Interviewer: The target is a FimD/PapC C-terminal domain-containing protein from Gammaproteobacteria.

Target sequence: MSYVDFHVIRTRRVLVDVKDVENKPLPYGASVFDAAGNFVTVVGNKGSVFISDAAESNKLDVQVSGKTICSFPLSLPAQAGTSGLYETADAVCR

Starting binder: QDIRKMMEIIYKFFSKKFGEEEADFFSEAMTALIVKAFASKSISSKEMKEMFLEFFKEYLSEEMSEKEIEKLADEFYEYFMKNILN

Co-folded model of the target and the binder:
């Protein structure tokens, strides 16, 4: 008898390569918040931002010392045949 | 700040285990998981161990046996608690 865990089966995971308007990586360890003000993730090495439960449309704020330094949108296509553990995307933080 | 120090602690573990390229990904993903867990509610030692175990199962189940994953999760838990408390 199989048991399906409905709580986590359909999450989208995205690794976003984010640069600022000067094409520089975001600060390592900066915090990333969603439009509702909830913490989402941190900025990793080389400006990478891993989002473990991405919506099809996101707006994300990058904060340092409690202040938003820039924001970036993330739009994902309708999910069709994604492979591997996560999707990839690029974004510019303005 | 505490998040950056915590991420560096986590990165060191993963770089030793998997190399630098994989460590970037794992340290970022694990750091976000830990921050979310602490931000939403208090988490017990048991819940934290289970969270680490689930993380490794999700990412490594095709690479490692369940027994190897359990050992890795216990090893990471001990490493993390030792270094975060110092």

Designer: All structures and outcomes here come from computation, not from measurements of binding.

Interviewer: The first mutant is Met7Tyr, in the binder's first helix, where methionine rests against target Tyr28 and Val42. How does it fare?

Designer: It ranks worse, so methionine stays. The mutant has no reliably predicted binding arrangement. A rigid aromatic ring may be too bulky here, though there are no contacts to confirm that.

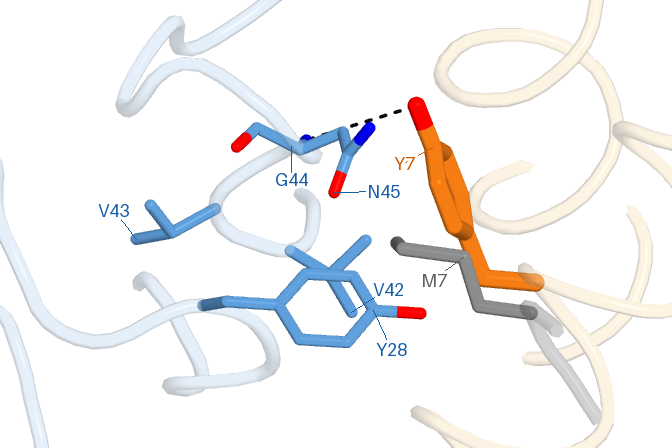
Met7Tyr near target Tyr28 and Val42, with the old side chain gray, the new one orange and target residues blue. Each close-up shows one of several predicted models, with close polar atoms joined by dashes; some don't hold up in repeat predictions, and the text doesn't count them.

Interviewer: What about Ile3Leu, in the same helix? The isoleucine touches target Val42.

Designer: This is predicted to improve binding and becomes the baseline, the design to beat. Leucine only grazes target Gly29 and Val42, while binder Met7 gains contact with Gly29. Moving the branch point may let the helix settle differently.

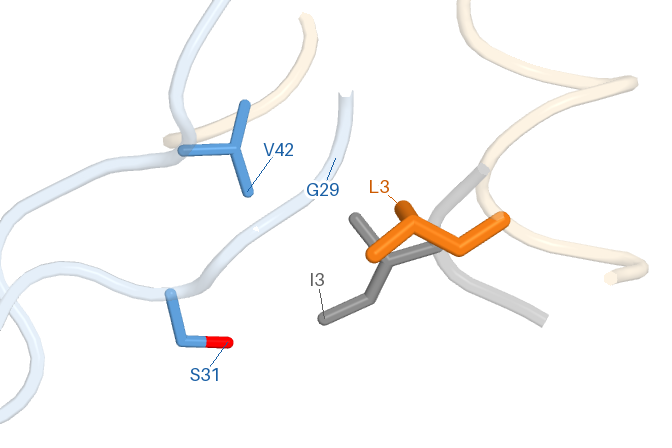
Ile3Leu with target Gly29, Ser31 and Val42.

Interviewer: In the second helix, Ala32 meets target Thr41 and Val35 meets target Phe39. What does Ala32Thr/Val35Ile do?

Designer: It ranks better, and both replacements carry forward. Thr32 adds a hydrogen bond to Thr41, while Ile35 offers Phe39 a larger nonpolar side chain. Either could account for the gain.

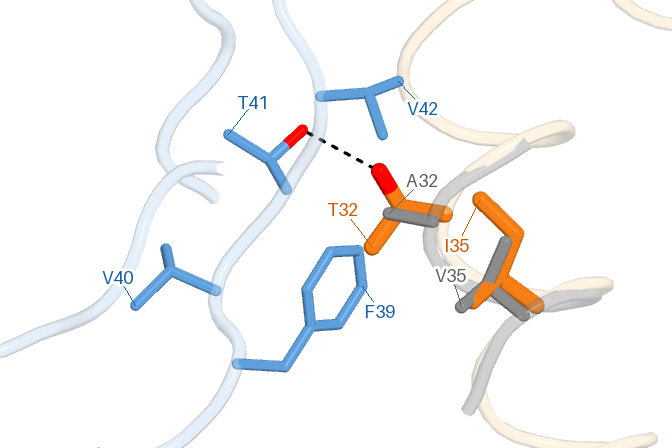
Ala32Thr/Val35Ile beside target Phe39 and Thr41.

Interviewer: Next is Arg4Ala/Ala29Ile. Arg4 lies against target Tyr28 and hydrogen-bonds to its backbone, and Ala29 touches target Phe50.

Designer: That is expected to be a much weaker binder, and it is dropped. Both positions keep their partners, but the hydrogen bond disappears, and binder Phe25 and Phe26 lose contact with target Leu85. Removing arginine's long side chain is a plausible cause, though the pair cannot establish it.

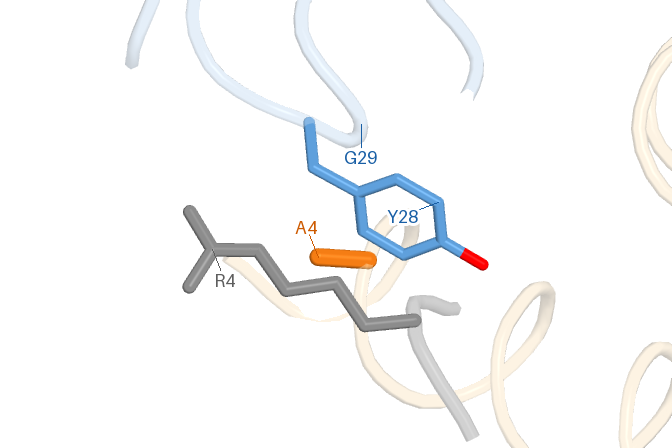
Arg4Ala near target Tyr28 and Gly29.

Interviewer: And Leu3Phe/Arg4Gly? Leu3 brushes target Gly29 and Val42, and Arg4 has its hold on Tyr28.

Designer: The mutant ranks worse than the baseline. Phe3 makes fuller contact with Val42, but Gly4 hardly reaches Tyr28. Glycine has no side chain to cover that ring and tends to destabilize helices, which may outweigh anything phenylalanine adds.

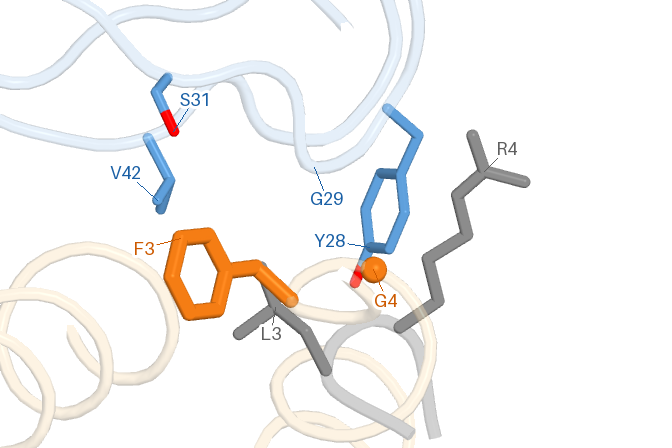
Leu3Phe/Arg4Gly with target Tyr28, Gly29 and Val42.

Interviewer: Phe25, in the second helix, sits against target Phe50, Leu85 and Tyr86. What happens with Phe25Leu?

Designer: Binding is predicted to improve, so leucine is kept. It touches the same residues, while binder Thr31 gains target Val42 and Thr32 gains target Phe39. A smaller hydrophobic side chain probably lets the helix sit more snugly.

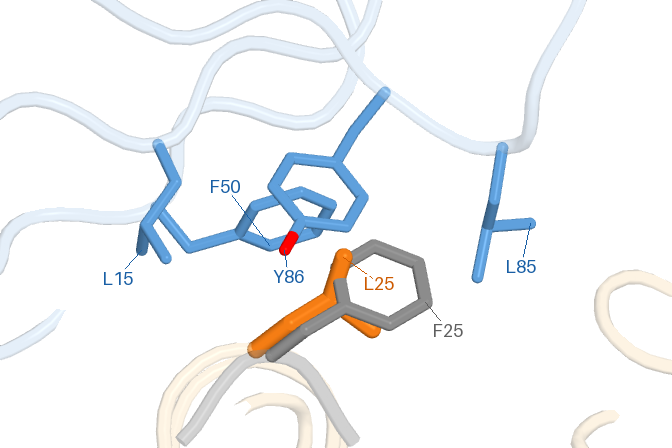
Phe25Leu among target Phe50, Leu85 and Tyr86.

Interviewer: Consider Glu28Ala/Glu58Gln. Binder Glu28 contacts target Gly44, Ser48 and Phe50, hydrogen-bonding to Ser48 and the Phe50 backbone. Glu58, in the third helix, forms a salt bridge with target Arg13.

Designer: It ranks far worse. Ala28 makes only glancing contacts, and neutral Gln58 touches Arg13 without a salt bridge. An underfilled site and a lost charge pair could both contribute.

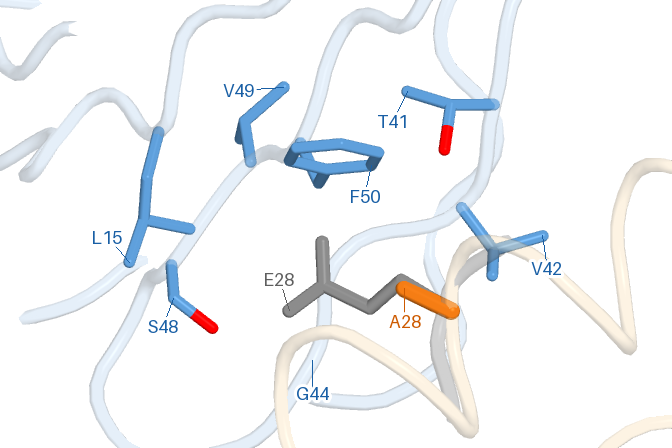
Glu28Ala near target Gly44, Ser48 and Phe50.

Interviewer: How about Glu28Ile/Ala29Ile? It replaces that same hydrogen-bonding glutamate and the alanine against target Phe50.

Designer: This is expected to be a stronger binder, and it becomes the baseline. Ile28 lies against Gly44 and Ser48 without those hydrogen bonds, and Ile29 meets Phe50. Binder Asp24 gains contact with Gly44 and a hydrogen bond to the target's Asn45 backbone. Nonpolar bulk seems to suit this patch. Since Ile29 is tolerated here, Arg4Ala looks the likelier culprit in the earlier pairing.

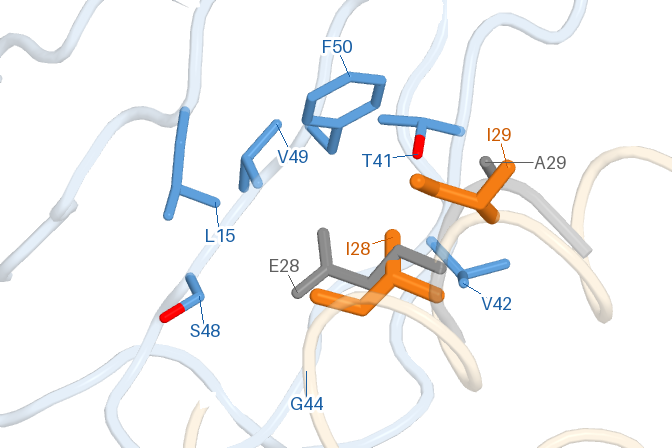
Glu28Ile/Ala29Ile with target Gly44, Ser48 and Phe50.

Interviewer: Then there is Thr32Met/Glu58Leu. Thr32 hydrogen-bonds to target Thr41, and Glu58 pairs with target Arg13.

Designer: The prediction is impaired binding. Met32 spreads across target Val40, Thr41 and Ser52 but loses the hydrogen bond, and Leu58 only skims Arg13 and Leu85. The broader contact apparently fails to repay the lost polar interactions.

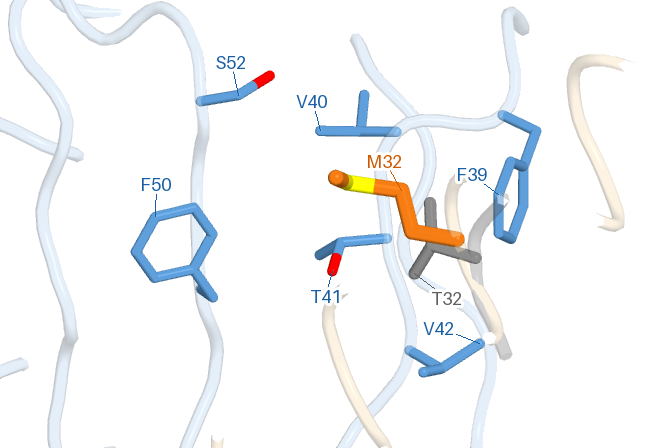
Thr32Met near target Val40, Thr41 and Ser52.

Interviewer: What of Arg4Met/Thr32Phe? Arg4 now simply rests on target Tyr28, and Thr32 has its bond to Thr41.

Designer: It ranks far below the baseline. Met4 still touches Tyr28, but Phe32 abandons Thr41 for target Phe39 and Val40, and binder Lys36 loses Phe39. The ring may crowd a site suited to something small, although losing arginine could matter too.

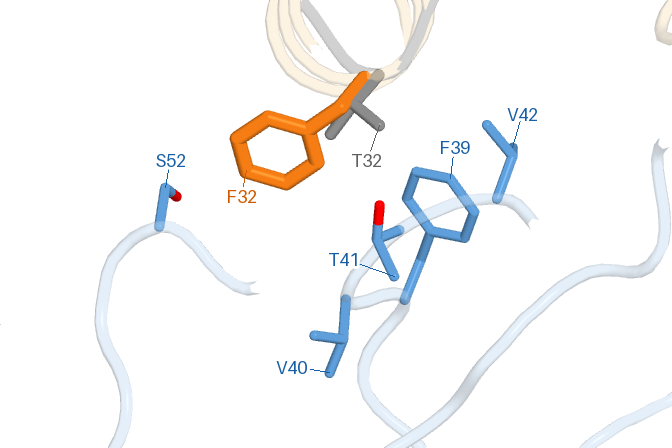
Thr32Phe beside target Phe39, Val40 and Thr41.

Interviewer: Take Asp24Ser/Tyr59Ile. Asp24, in the second helix, touches target Gly44 and hydrogen-bonds to Asn45, including its backbone. Tyr59, in the third, lightly brushes target Arg13, Phe50 and Leu85.

Designer: A weaker binder is expected. Ser24 scarcely reaches Asn45, and Ile59 has no consistent contact with the target. Serine is probably too short to maintain aspartate's bonds, but its effect is not isolated.

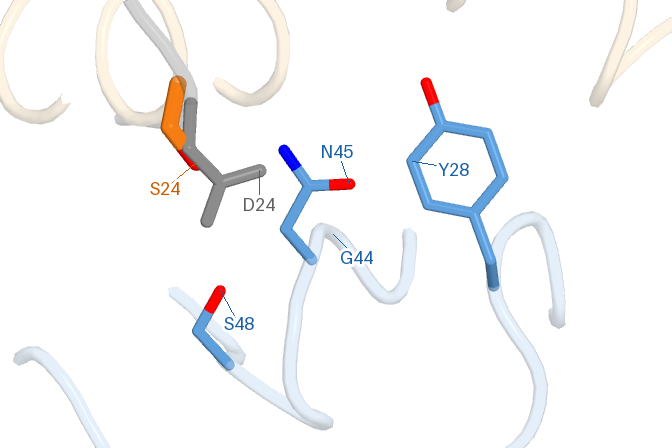
Asp24Ser near target Gly44 and Asn45.

Interviewer: Back in the first helix, Leu3 touches target Val42, and Met7 touches both Tyr28 and Val42. How does Leu3Pro/Met7Leu do?

Designer: It ranks better, and both are adopted. Their partners stay the same, while binder Arg4 gains target Gly29 and Lys36 hydrogen-bonds to the target's Val40 backbone. Proline is often tolerated in a helix's first turn, and these compact side chains may fit more neatly. Neither can take the credit alone.

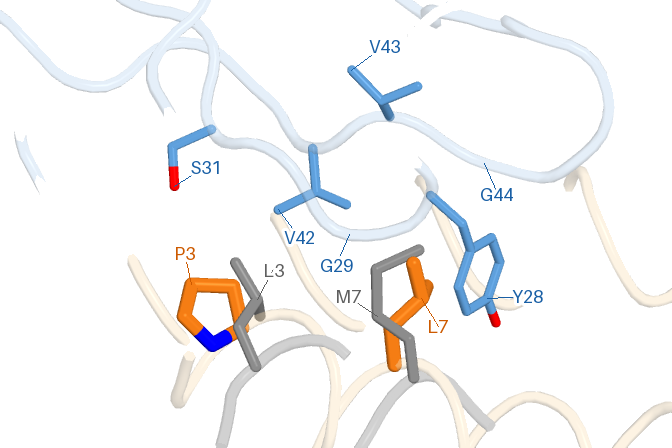
Leu3Pro/Met7Leu with target Tyr28, Gly29 and Val42.

Interviewer: Also in that helix is Glu8Phe/Ser15Ile. Glu8 leans on target Tyr28, while Ser15 has no regular partner on the target.

Designer: The ranking is about the same, so the baseline stands. Phe8 touches Tyr28 and makes a backbone hydrogen bond to it, and Ile15 stays out of contact. Lys36 loses its bond to target Val40, so gains and losses may cancel.

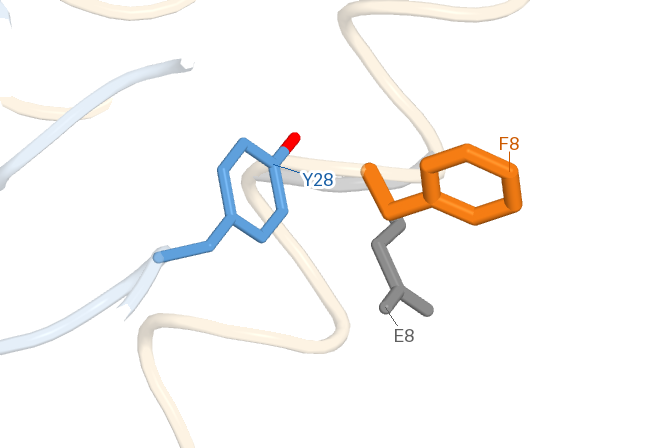
Glu8Phe beside target Tyr28.

Interviewer: What about Ala39Leu/Glu54Asn, in the second and third helices? Neither original residue consistently touches the target.

Designer: Predicted binding is essentially unchanged. Binder Leu39 reaches target Phe39, Asn54 stays clear, and the Lys36 hydrogen bond again disappears. An extra hydrophobic contact does not guarantee a gain.

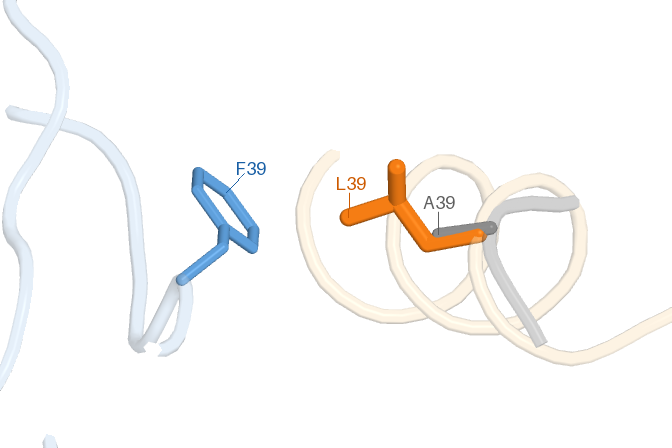
Ala39Leu beside target Phe39.

Interviewer: And Glu8Phe/Ala23Gly? Glu8 touches target Tyr28, while Ala23, in the second helix, is out of contact.

Designer: This ranks level with the baseline and is not kept. Phe8 meets Tyr28, Gly23 contributes no contact, and Lys36 loses its hydrogen bond. A ring at position 8 seems to offer little over glutamate.

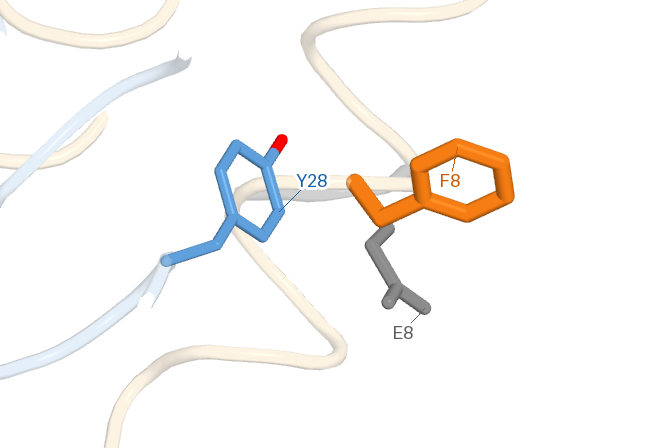
Glu8Phe next to target Tyr28.

Interviewer: Glu62 sits in a binder loop, without lasting contact with the target. What does Glu62Arg do?

Designer: No real change in binding is predicted. Arginine reaches target Leu85, but this contact between loops is probably too peripheral to matter.

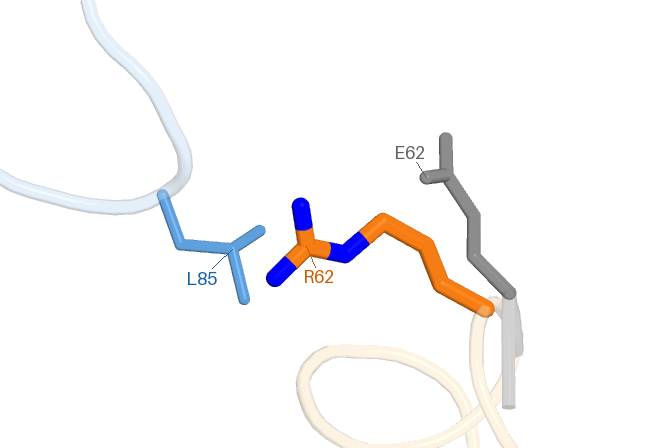
Glu62Arg near target Leu85.

Interviewer: Ile28Glu restores the starting residue, where isoleucine lies against target Gly44 and Ser48. What follows?

Designer: It ranks worse, so isoleucine stays. Glutamate hydrogen-bonds to target Ser48 and the backbone of Val49 and Phe50, but binder Asp24 loses Gly44 and its bond to the Asn45 backbone. This single replacement shows that isoleucine is favored in this setting. Stripping water from a charged group may cost more than its hydrogen bonds return.

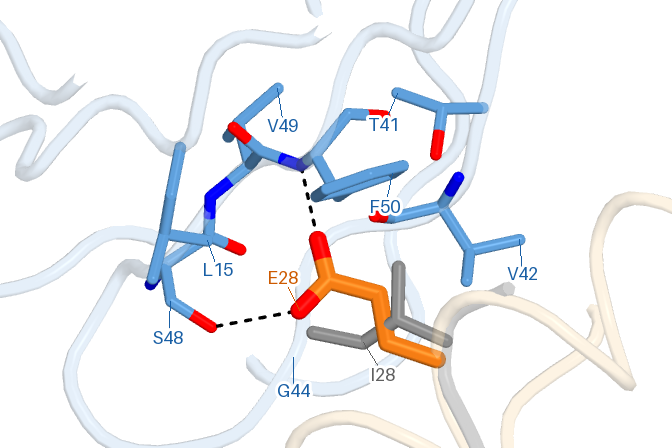
Ile28Glu with target Gly44, Ser48, Val49 and Phe50.

Interviewer: How does Asp24Tyr/Glu58Ala fare? Asp24 hydrogen-bonds to target Asn45, and Glu58 has its salt bridge with target Arg13.

Designer: It is predicted to impair binding. Tyr24 touches Asn45 without hydrogen bonds, and Ala58 leaves Arg13, only grazing target Leu85. Either lost polar anchor could explain the decline.

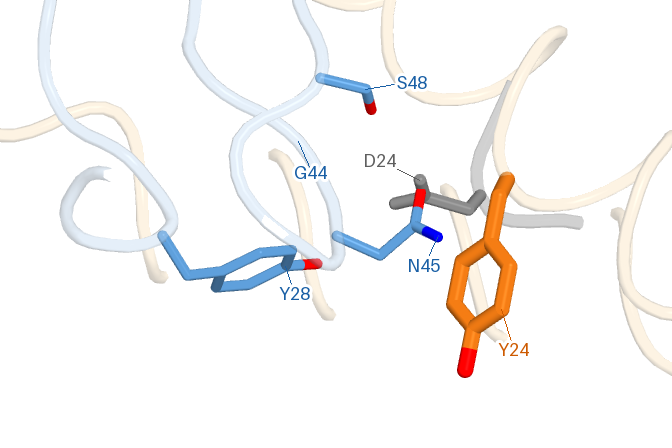
Asp24Tyr near target Gly44 and Asn45.

Interviewer: What about Glu8Phe/Glu62Arg together? Glu8 rests on target Tyr28, and Glu62 is away from the target.

Designer: The pair ranks about the same and is set aside. Phe8 contacts Tyr28, with a backbone hydrogen bond, while Arg62 just brushes target Gly84 and Leu85. These edge contacts seem to add little even in combination.

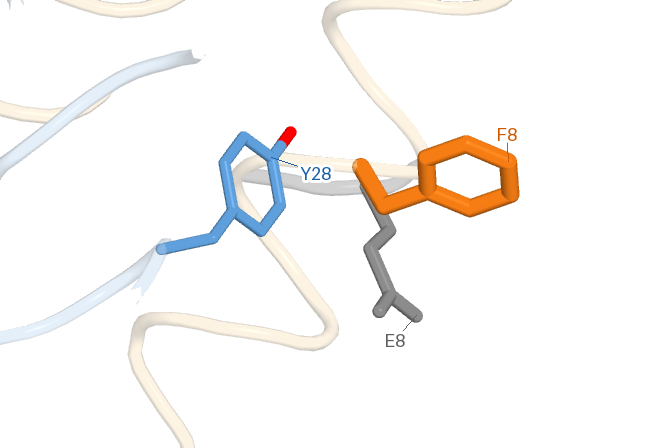
Glu8Phe against target Tyr28.

Interviewer: Which design comes out best overall?

Designer: The baseline established by Leu3Pro/Met7Leu. It ranks far better than the start and has a confidently predicted interface. Relative to the start, it carries Ile3Pro/Met7Leu/Phe25Leu/Glu28Ile/Ala29Ile/Ala32Thr/Val35Ile.

Final binder: QDPRKMLEIIYKFFSKKFGEEEADLFSIIMTTLIIKAFASKSISSKEMKEMFLEFFKEYLSEEMSEKEIEKLADEFYEYFMKNILN

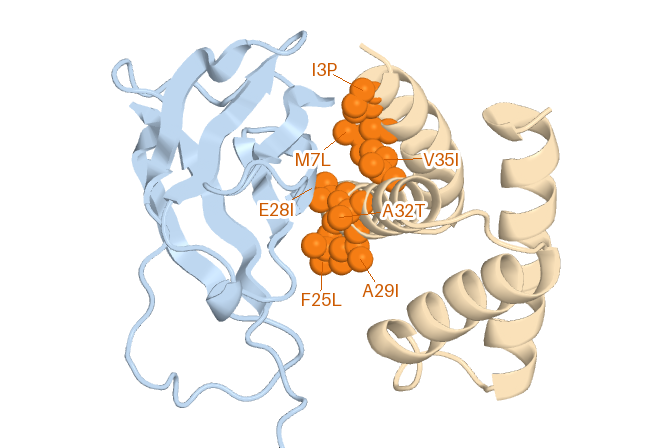
The final complex, with the target pale blue, the binder pale orange and side chains that differ from the start as orange spheres.

Interviewer: So what does this target want from a binder?

Designer: The predictions favor medium-sized nonpolar side chains along the second helix: Leu25 against target Phe50 and Tyr86, Ile28 against Gly44 and Ser48, Ile29 against Phe50, and Ile35 against Phe39. In the first helix, compact Pro3 and Leu7 cover target Val42, while Arg4 lies along Tyr28.

They also favor keeping the polar anchors: Asp24 for target Asn45, Thr32 for Thr41, and Glu58 for Arg13. Every mutant that removes one of these or Arg4 ranks worse, although each also carries another replacement.

The predictions argue against tyrosine at binder position 7, phenylalanine at 25 and glutamate at 28, and less directly against bulk at 32 or alanine at 28. Added contacts from positions 8, 39 and 62 bring no clear predicted benefit, so a close fit at the center appears to count for more than reach at the edges.